Side-chain swaps in a minibinder for a carrier domain

The starting design is a 92-residue minibinder that lays two helices and the loop between them against its target, a carrier domain-containing protein from Actinomycetes. All structures and binding changes described here are computed predictions, unconfirmed by measurement.

Target sequence: MTAPWDSAFESILRSVLRTLSDAEPLRADLELAAAGLDSMASVELLLMLEETYGVEIPDELLQPVTFATAGSLWQAVSGLPSAEPRA

Starting binder sequence: SARERAEREFRREWNSLQERFKKILREKGGEEPEDLPKRFPAIKLLRERMRIKREYLRAVEEGGEEVEEILRRKREEMREVEEEILEALRRV

Modelled complex:
């Protein structure tokens, strides 16, 4: 199955998850902490996603479950009311 | 270009801020926070820093009669917010 996200999301994740090889598929069930997401990488990821998609992730969603997998993070970002890319 | 130079400066400043953040985390025991909202009180300030950077880069590209004053103000705002970020991180 192809990933549910676009190439911008995948590029952002790969830039932060340095232990993930280019040959590994980025699966929706990938556990981000196991792939090397630490606190500073989490901050980078959050800020890059907000800038790229023109959103501000609300405090309710800044929880460990949101950052648990690539899929849960994408669901949070894509579900925001102002998540449309700037055009 | 002026934009490219500004982007390199901001990247250097971001890297420096990241190193200071990592140092603070090591001083607190070296564990990564599992609850991002509770462990990252500086997020609002980091978002503000990103907005100031975006506005600075836009001014660099647009230019205009007031560009020097705009850039000076944005640099001052950036310096102030970075100090607040570091202060907030130390209180965690």
């Amino acid at each position: 199955m192809t990933a549910p996200w676009d190439s911008a999301f995948e590029s952002i994740l790969r830039s932060v998850l340095r232990t993930l090889s280019d040959a590994e598929p980025l699966r929706a069930d990938l556990e981000l902490a196991a792939a090397g997401l630490d606190s500073m990488a989490s901050v980078e990821l959050l800020l890059m996603l907000e800038e790229t998609y023109g959103v501000e992730i609300p405090d309710e969603l800044l929880q460990p479950v949101t950052f648990a997998t690539a899929g849960s993070l994408w669901q949070a970002v894509s579900g925001l009311p102002s998540a449309e890319p700037r055009a | 270009s002026a934009r490219e130079r500004a982007e390199r400066e901001f990247r250097r400043e971001w890297n420096s801020l990241q190193e200071r953040f990592k140092k603070i985390l090591r001083e607190k025991g070296g564990e990564e926070p599992e609850d991002l909202p509770k462990r990252f009180p500086a997020i609002k300030l980091l978002r503000e820093r990103m907005r100031i950077k975006r506005e600075y880069l836009r001014a660099v590209e647009e230019g205009g009669e007031e560009v020097e004053e705009i850039l000076r103000r944005k640099r001052e705002e950036m310096r102030e917010v970075e100090e607040e970020i570091l202060e907030a991180l130390r209180r965690v």

On the binder's first helix, Trp14, Gln18 and Phe21 gather around target Met40, with Trp14 and Gln18 also hydrogen bonding to target Glu44. The loop passes target Asp38 and Ser39. The second helix runs from target Pro64 and Phe67, across a hydrophobic stretch, to the target's acidic Glu50, Glu51 and Glu56. Each variant makes one swap in the best binder so far, called the reference, and is compared with it.

The first swap is P33L, early in the second helix, where the binder's proline rests against target Ser39. Following P33L, the complex is predicted to be more stable, and this variant becomes the reference. Leu33 reaches target Pro64 and Phe67, and the binder shifts: its Gly30 and Glu31 backbones now hydrogen bond to target Ser39, while its Trp14 lets go of target Met40 and Glu44. The gain may come from covering a hydrophobic patch, from the reseated loop, or both.

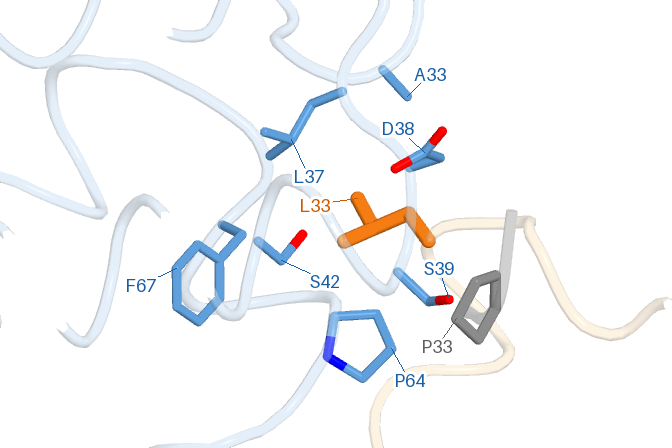
P33L near target Ser39, Pro64 and Phe67, with the old binder laid onto the new pose, the old side chain gray, the new one orange and target residues blue. The close-ups each come from a single predicted structure, whose polar contacts are dashed; a bond that most other predictions lack is treated as absent in the text.

L46G removes a second-helix side chain that lies against target Leu47. As a result, predicted affinity decreases, and the leucine stays. Gly46 hardly reaches its former partner. Glycine probably costs both hydrophobic contact and some stability of the helix.

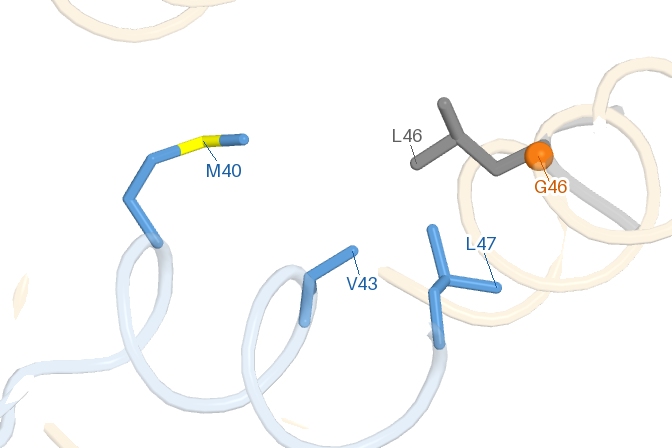
L46G beside target Met40, Val43 and Leu47.

F40K puts lysine in place of a second-helix phenylalanine that leans on target Leu62. It would seem that F40K leaves modelled affinity much higher, and the swap is carried forward. Lys40 keeps that contact and adds target Asp59, while binder Leu36 also settles against target Leu62. Lysine plausibly suits this spot because its carbon chain can lie along a leucine while its positive tip sits near an acid, although no salt bridge is seen.

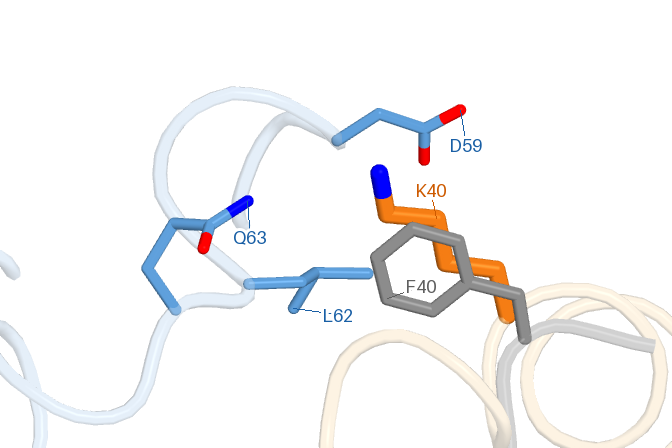
F40K beside target Asp59, Leu62 and Gln63.

P37S replaces a second-helix proline that now sits against target Pro64. Following the swap, the complex shows greatly impaired binding in the prediction, so Pro37 is kept. Ser37 only grazes target Leu62. Binder Gly30 and Glu31 lose their hydrogen bonds to target Ser39, while binder Trp14 and Gln18 return to target Met40. The rigid proline ring may both fit the target and hold the nearby loop in position.

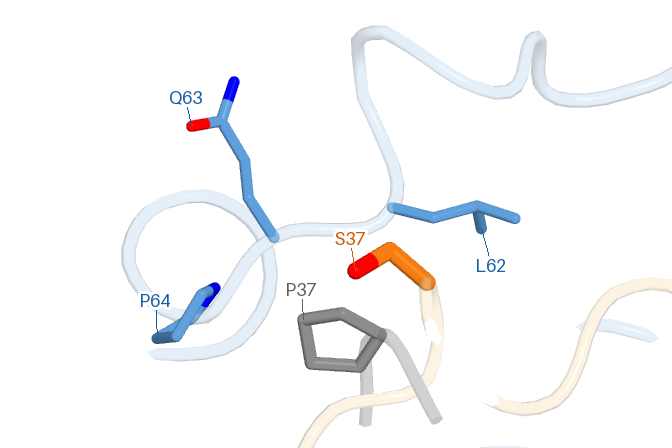
P37S with target Leu62, Gln63 and Pro64.

In the binder's loop, E32G removes a glutamate that only brushes target Asp38 and Ser39. The resulting complex is computed to be less stable, and the reference stands. Gly32 makes similarly faint contact, but binder Gly30 loses its hydrogen bond to target Ser39. Added flexibility in the loop may outweigh any relief from removing a negative charge near an aspartate.

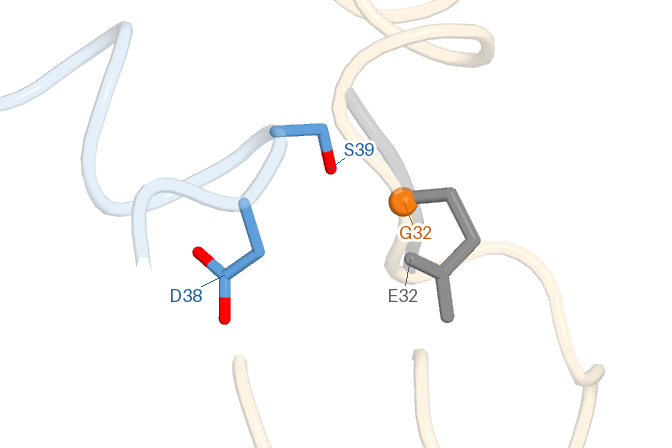
E32G next to target Asp38 and Ser39.

K40Y puts an aromatic ring where the binder's lysine touches target Asp59 and Leu62. As a result of K40Y, expected affinity decreases sharply, and the lysine remains. Tyr40 touches target Leu62 and hydrogen bonds to its backbone and to target Gln63, but the Asp59 contact is gone, and binder Leu36 leaves target Leu62. Both aromatic residues trail lysine here, which suggests that charge and flexibility matter more than added hydrogen bonds.

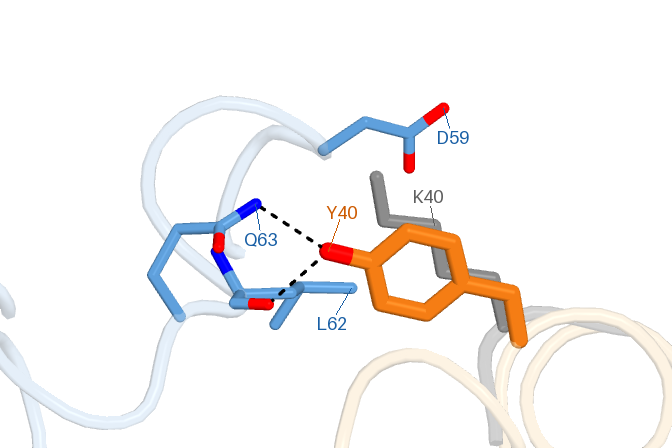
K40Y with target Asp59, Leu62 and Gln63.

R47V changes a second-helix arginine that forms salt bridges with target Glu50 and Glu56 and a hydrogen bond to the backbone of target Ile57. The swap appears to leave predicted affinity far lower, and it is dropped. The variant cannot be placed reliably on the target, so its contacts are unknown. A short, uncharged valine presumably replaces none of those polar interactions.

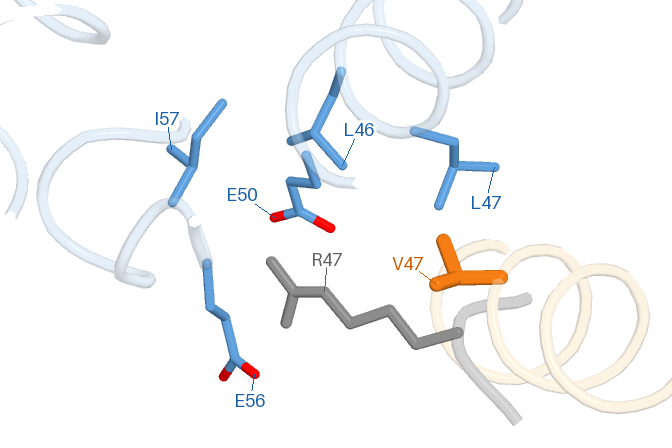
R47V laid onto the earlier design's pose, near target Glu50, Glu56 and Ile57.

L33N trades the binder leucine lying on target Pro64 and Phe67 for a polar residue of similar size. Following L33N, the modelled complex shows much weaker binding, so Leu33 stays. Asn33 hydrogen bonds to target Ser42 but gives up both hydrophobic partners. This supports the idea that the position needs nonpolar surface.

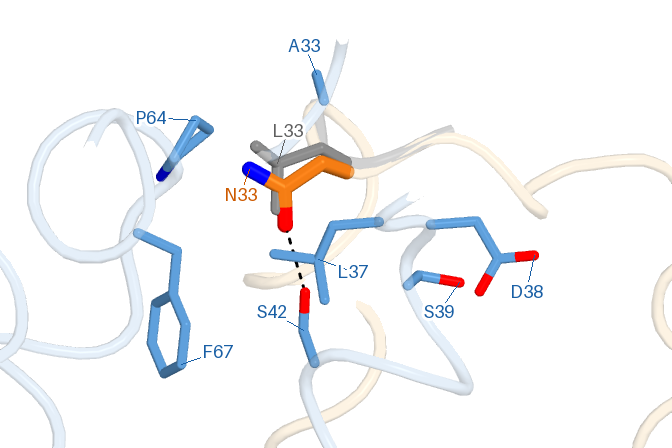
L33N among target Ser42, Pro64 and Phe67.

One helical turn along, L36K alters a binder leucine nestled among target Ser42, Leu62 and Phe67. With lysine there, the complex is predicted to be far less stable, and the reference is unchanged. No dependable bound arrangement emerges. The likely problem is burying a charge in a mostly hydrophobic site, where it must shed water with little in return.

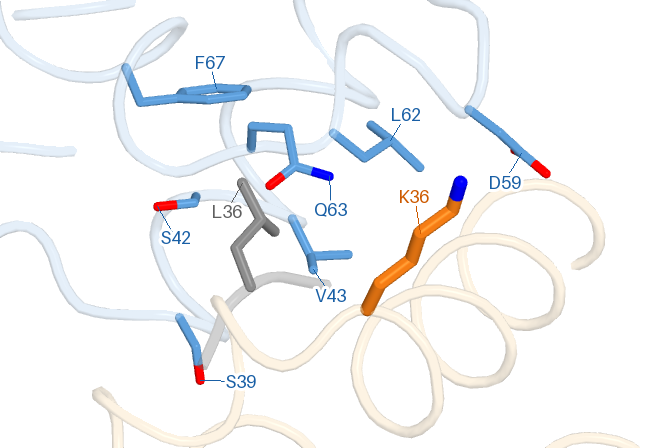
L36K laid onto the earlier design's pose, near target Ser42, Leu62 and Phe67.

R39T shortens a second-helix arginine that stretches over target Ser39, Met40 and Val43. After this swap, computed affinity roughly holds, and the reference keeps Arg39. Thr39 touches only target Val43. Binder Trp14, Gln18 and Lys22 pick up target Met40, while binder Ile43 loses target Leu46, so gains and losses may cancel.

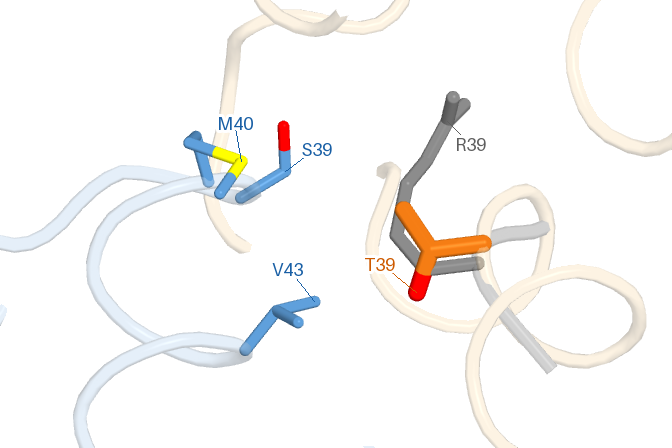
R39T beside target Ser39, Met40 and Val43.

R39P replaces the same arginine, with the same contacts, by proline. It would seem that R39P leaves predicted affinity much lower, and it is not kept. The prediction gives no trustworthy placement of the binder. Since threonine is tolerated, the backbone is the likelier cause: proline lacks the amide hydrogen a helix uses for bonding and may distort it at this point.

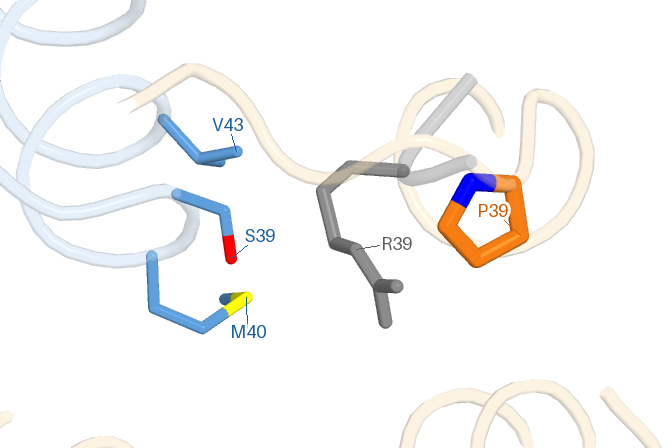
R39P laid onto the earlier design's pose, by target Ser39, Met40 and Val43.

K40R exchanges the binder lysine alongside target Asp59 and Leu62 for arginine. Following K40R, the complex shows essentially unchanged predicted binding, and Lys40 stays. Arg40 touches the same target residues. This fits a site that accepts either long, positive side chain and prefers both to the aromatics tried.

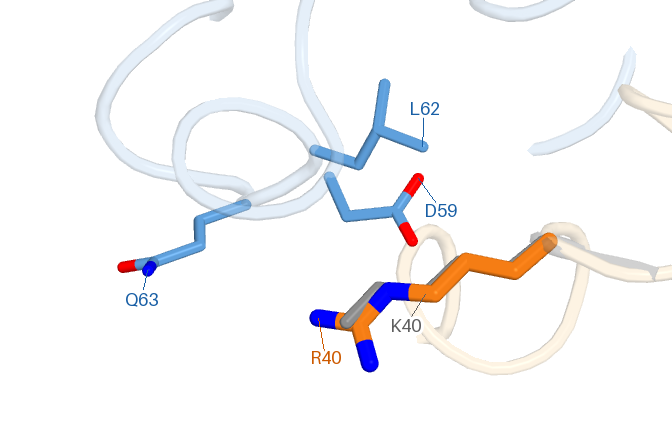
K40R next to target Asp59, Leu62 and Gln63.

R47K makes the reverse exchange at the binder arginine that links target Glu50, Glu56 and the Ile57 backbone. Following R47K, the modelled complex is less stable, so the arginine is retained. Lys47 keeps the salt bridge to target Glu50 but loses the other partners. Its charge probably explains why it fares less badly than valine, while arginine's broad, forked tip can engage several groups at once.

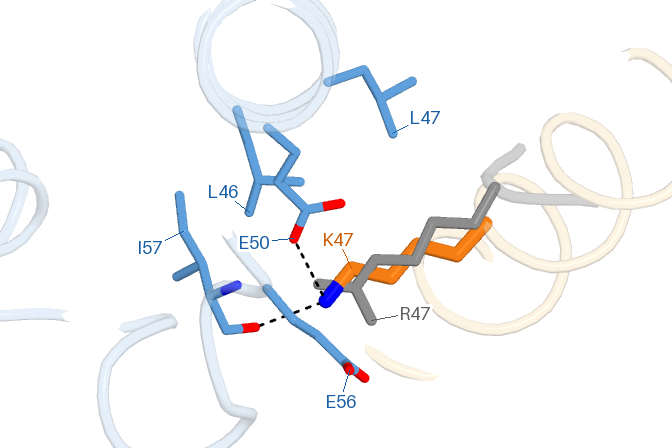
R47K with target Glu50, Glu56 and Ile57.

R49Y changes a second-helix arginine that has no consistent contact with the target. As a result, affinity is predicted to decrease, and the swap is set aside. Tyr49 has no consistent contact either, though binder Trp14 comes to rest on target Leu47 and binder Gln18 on target Glu44. The contacts do not explain this result.

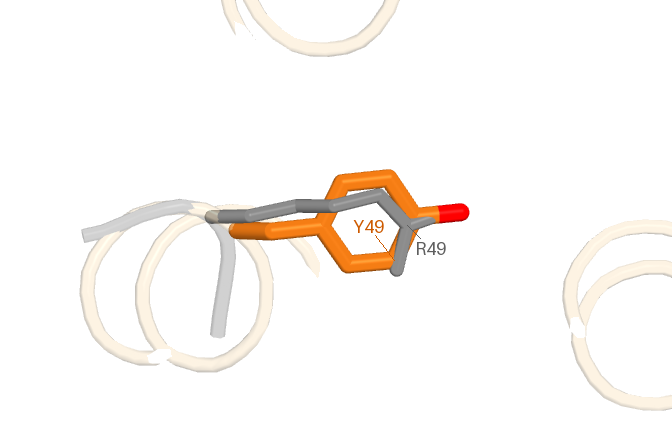
R49Y, with no target residue close enough to be drawn.

L36E brings a negative charge to the binder leucine seated among target Ser42, Leu62 and Phe67. This appears to leave computed affinity far lower, and Leu36 remains. As with lysine, no reliable bound structure is found. That both charges fare so poorly suggests the site needs a hydrophobic side chain.

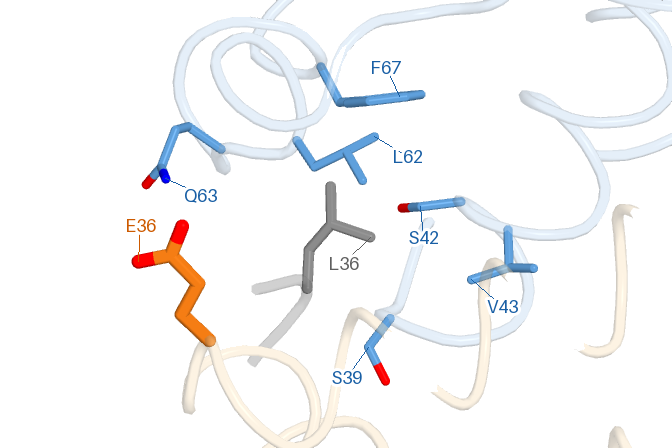
L36E laid onto the earlier design's pose, near target Ser42, Leu62 and Phe67.

On the first helix, Q18K replaces a glutamine that hydrogen bonds to target Glu44. Following Q18K, the complex shows improved predicted binding, and this variant becomes the reference. Lys18 forms a salt bridge with target Glu44 and lies against target Met40. Binder Trp14 and Lys22 also meet that methionine, as binder Leu25 and Arg39 leave it. The new charge pair likely drives the gain, even though binder Lys22 now sits near the similarly charged target Arg18.

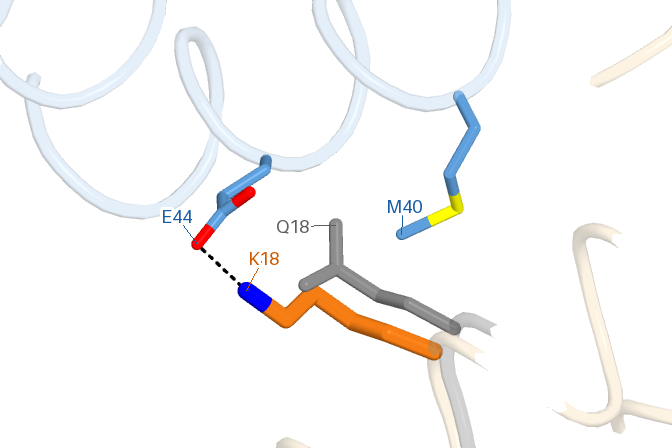
Q18K beside target Met40 and Glu44.

K18H puts histidine in place of that new lysine, with its contacts to target Met40 and Glu44. The complex is then expected to be less stable, so Lys18 stays. His18 only skims those residues, and binder Trp14 and Lys22 lose target Met40. Shorter and mostly uncharged at neutral pH, histidine probably cannot sustain the salt bridge.

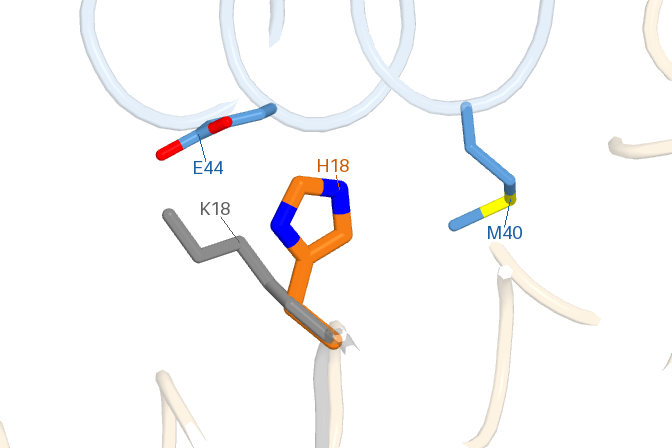
K18H beside target Met40 and Glu44.

M50R adds a positive charge where a second-helix methionine touches target Glu51. As a result of M50R, predicted affinity holds about level, and the reference keeps Met50. Arg50 instead forms a salt bridge with target Glu50. That glutamate already pairs with binder Arg47, which may be why another partner adds little.

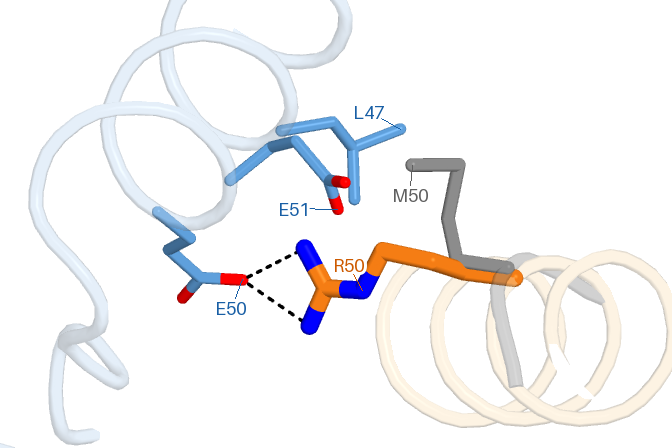
M50R near target Leu47, Glu50 and Glu51.

The best design overall carries P33L, F40K and Q18K. It is predicted to bind far better than the start, with a confidently modelled interface.

Final binder sequence: SARERAEREFRREWNSLKERFKKILREKGGEELEDLPKRKPAIKLLRERMRIKREYLRAVEEGGEEVEEILRRKREEMREVEEEILEALRRV

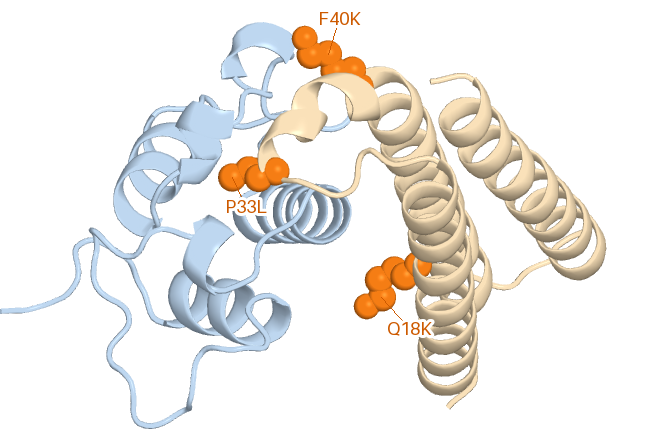
The whole final complex, with the target pale blue, the binder pale orange and the side chains changed by Q18K, P33L and F40K as orange spheres.

Against this target, the predictions favor a hydrophobic anchor supported by well-placed positive charges. Binder Leu33, Leu36 and Pro37 cover the patch formed by target Leu62, Pro64 and Phe67, binder Leu46 meets target Leu47, and the loop backbone hydrogen bonds to target Ser39. The preferred charges are lysine at binder position 18 for target Glu44, lysine or arginine at 40 beside target Asp59, and specifically arginine at 47 for target Glu50 and Glu56. A further positive charge at 50 brings no clear benefit.

The predictions disfavor polar or charged residues at binder positions 33, 36 and 37, aromatics at 40, histidine at 18 and, for unclear reasons, tyrosine at 49. They also argue against swaps likely to loosen or bend the binder's backbone, such as glycine at 32 or 46 and proline at 39.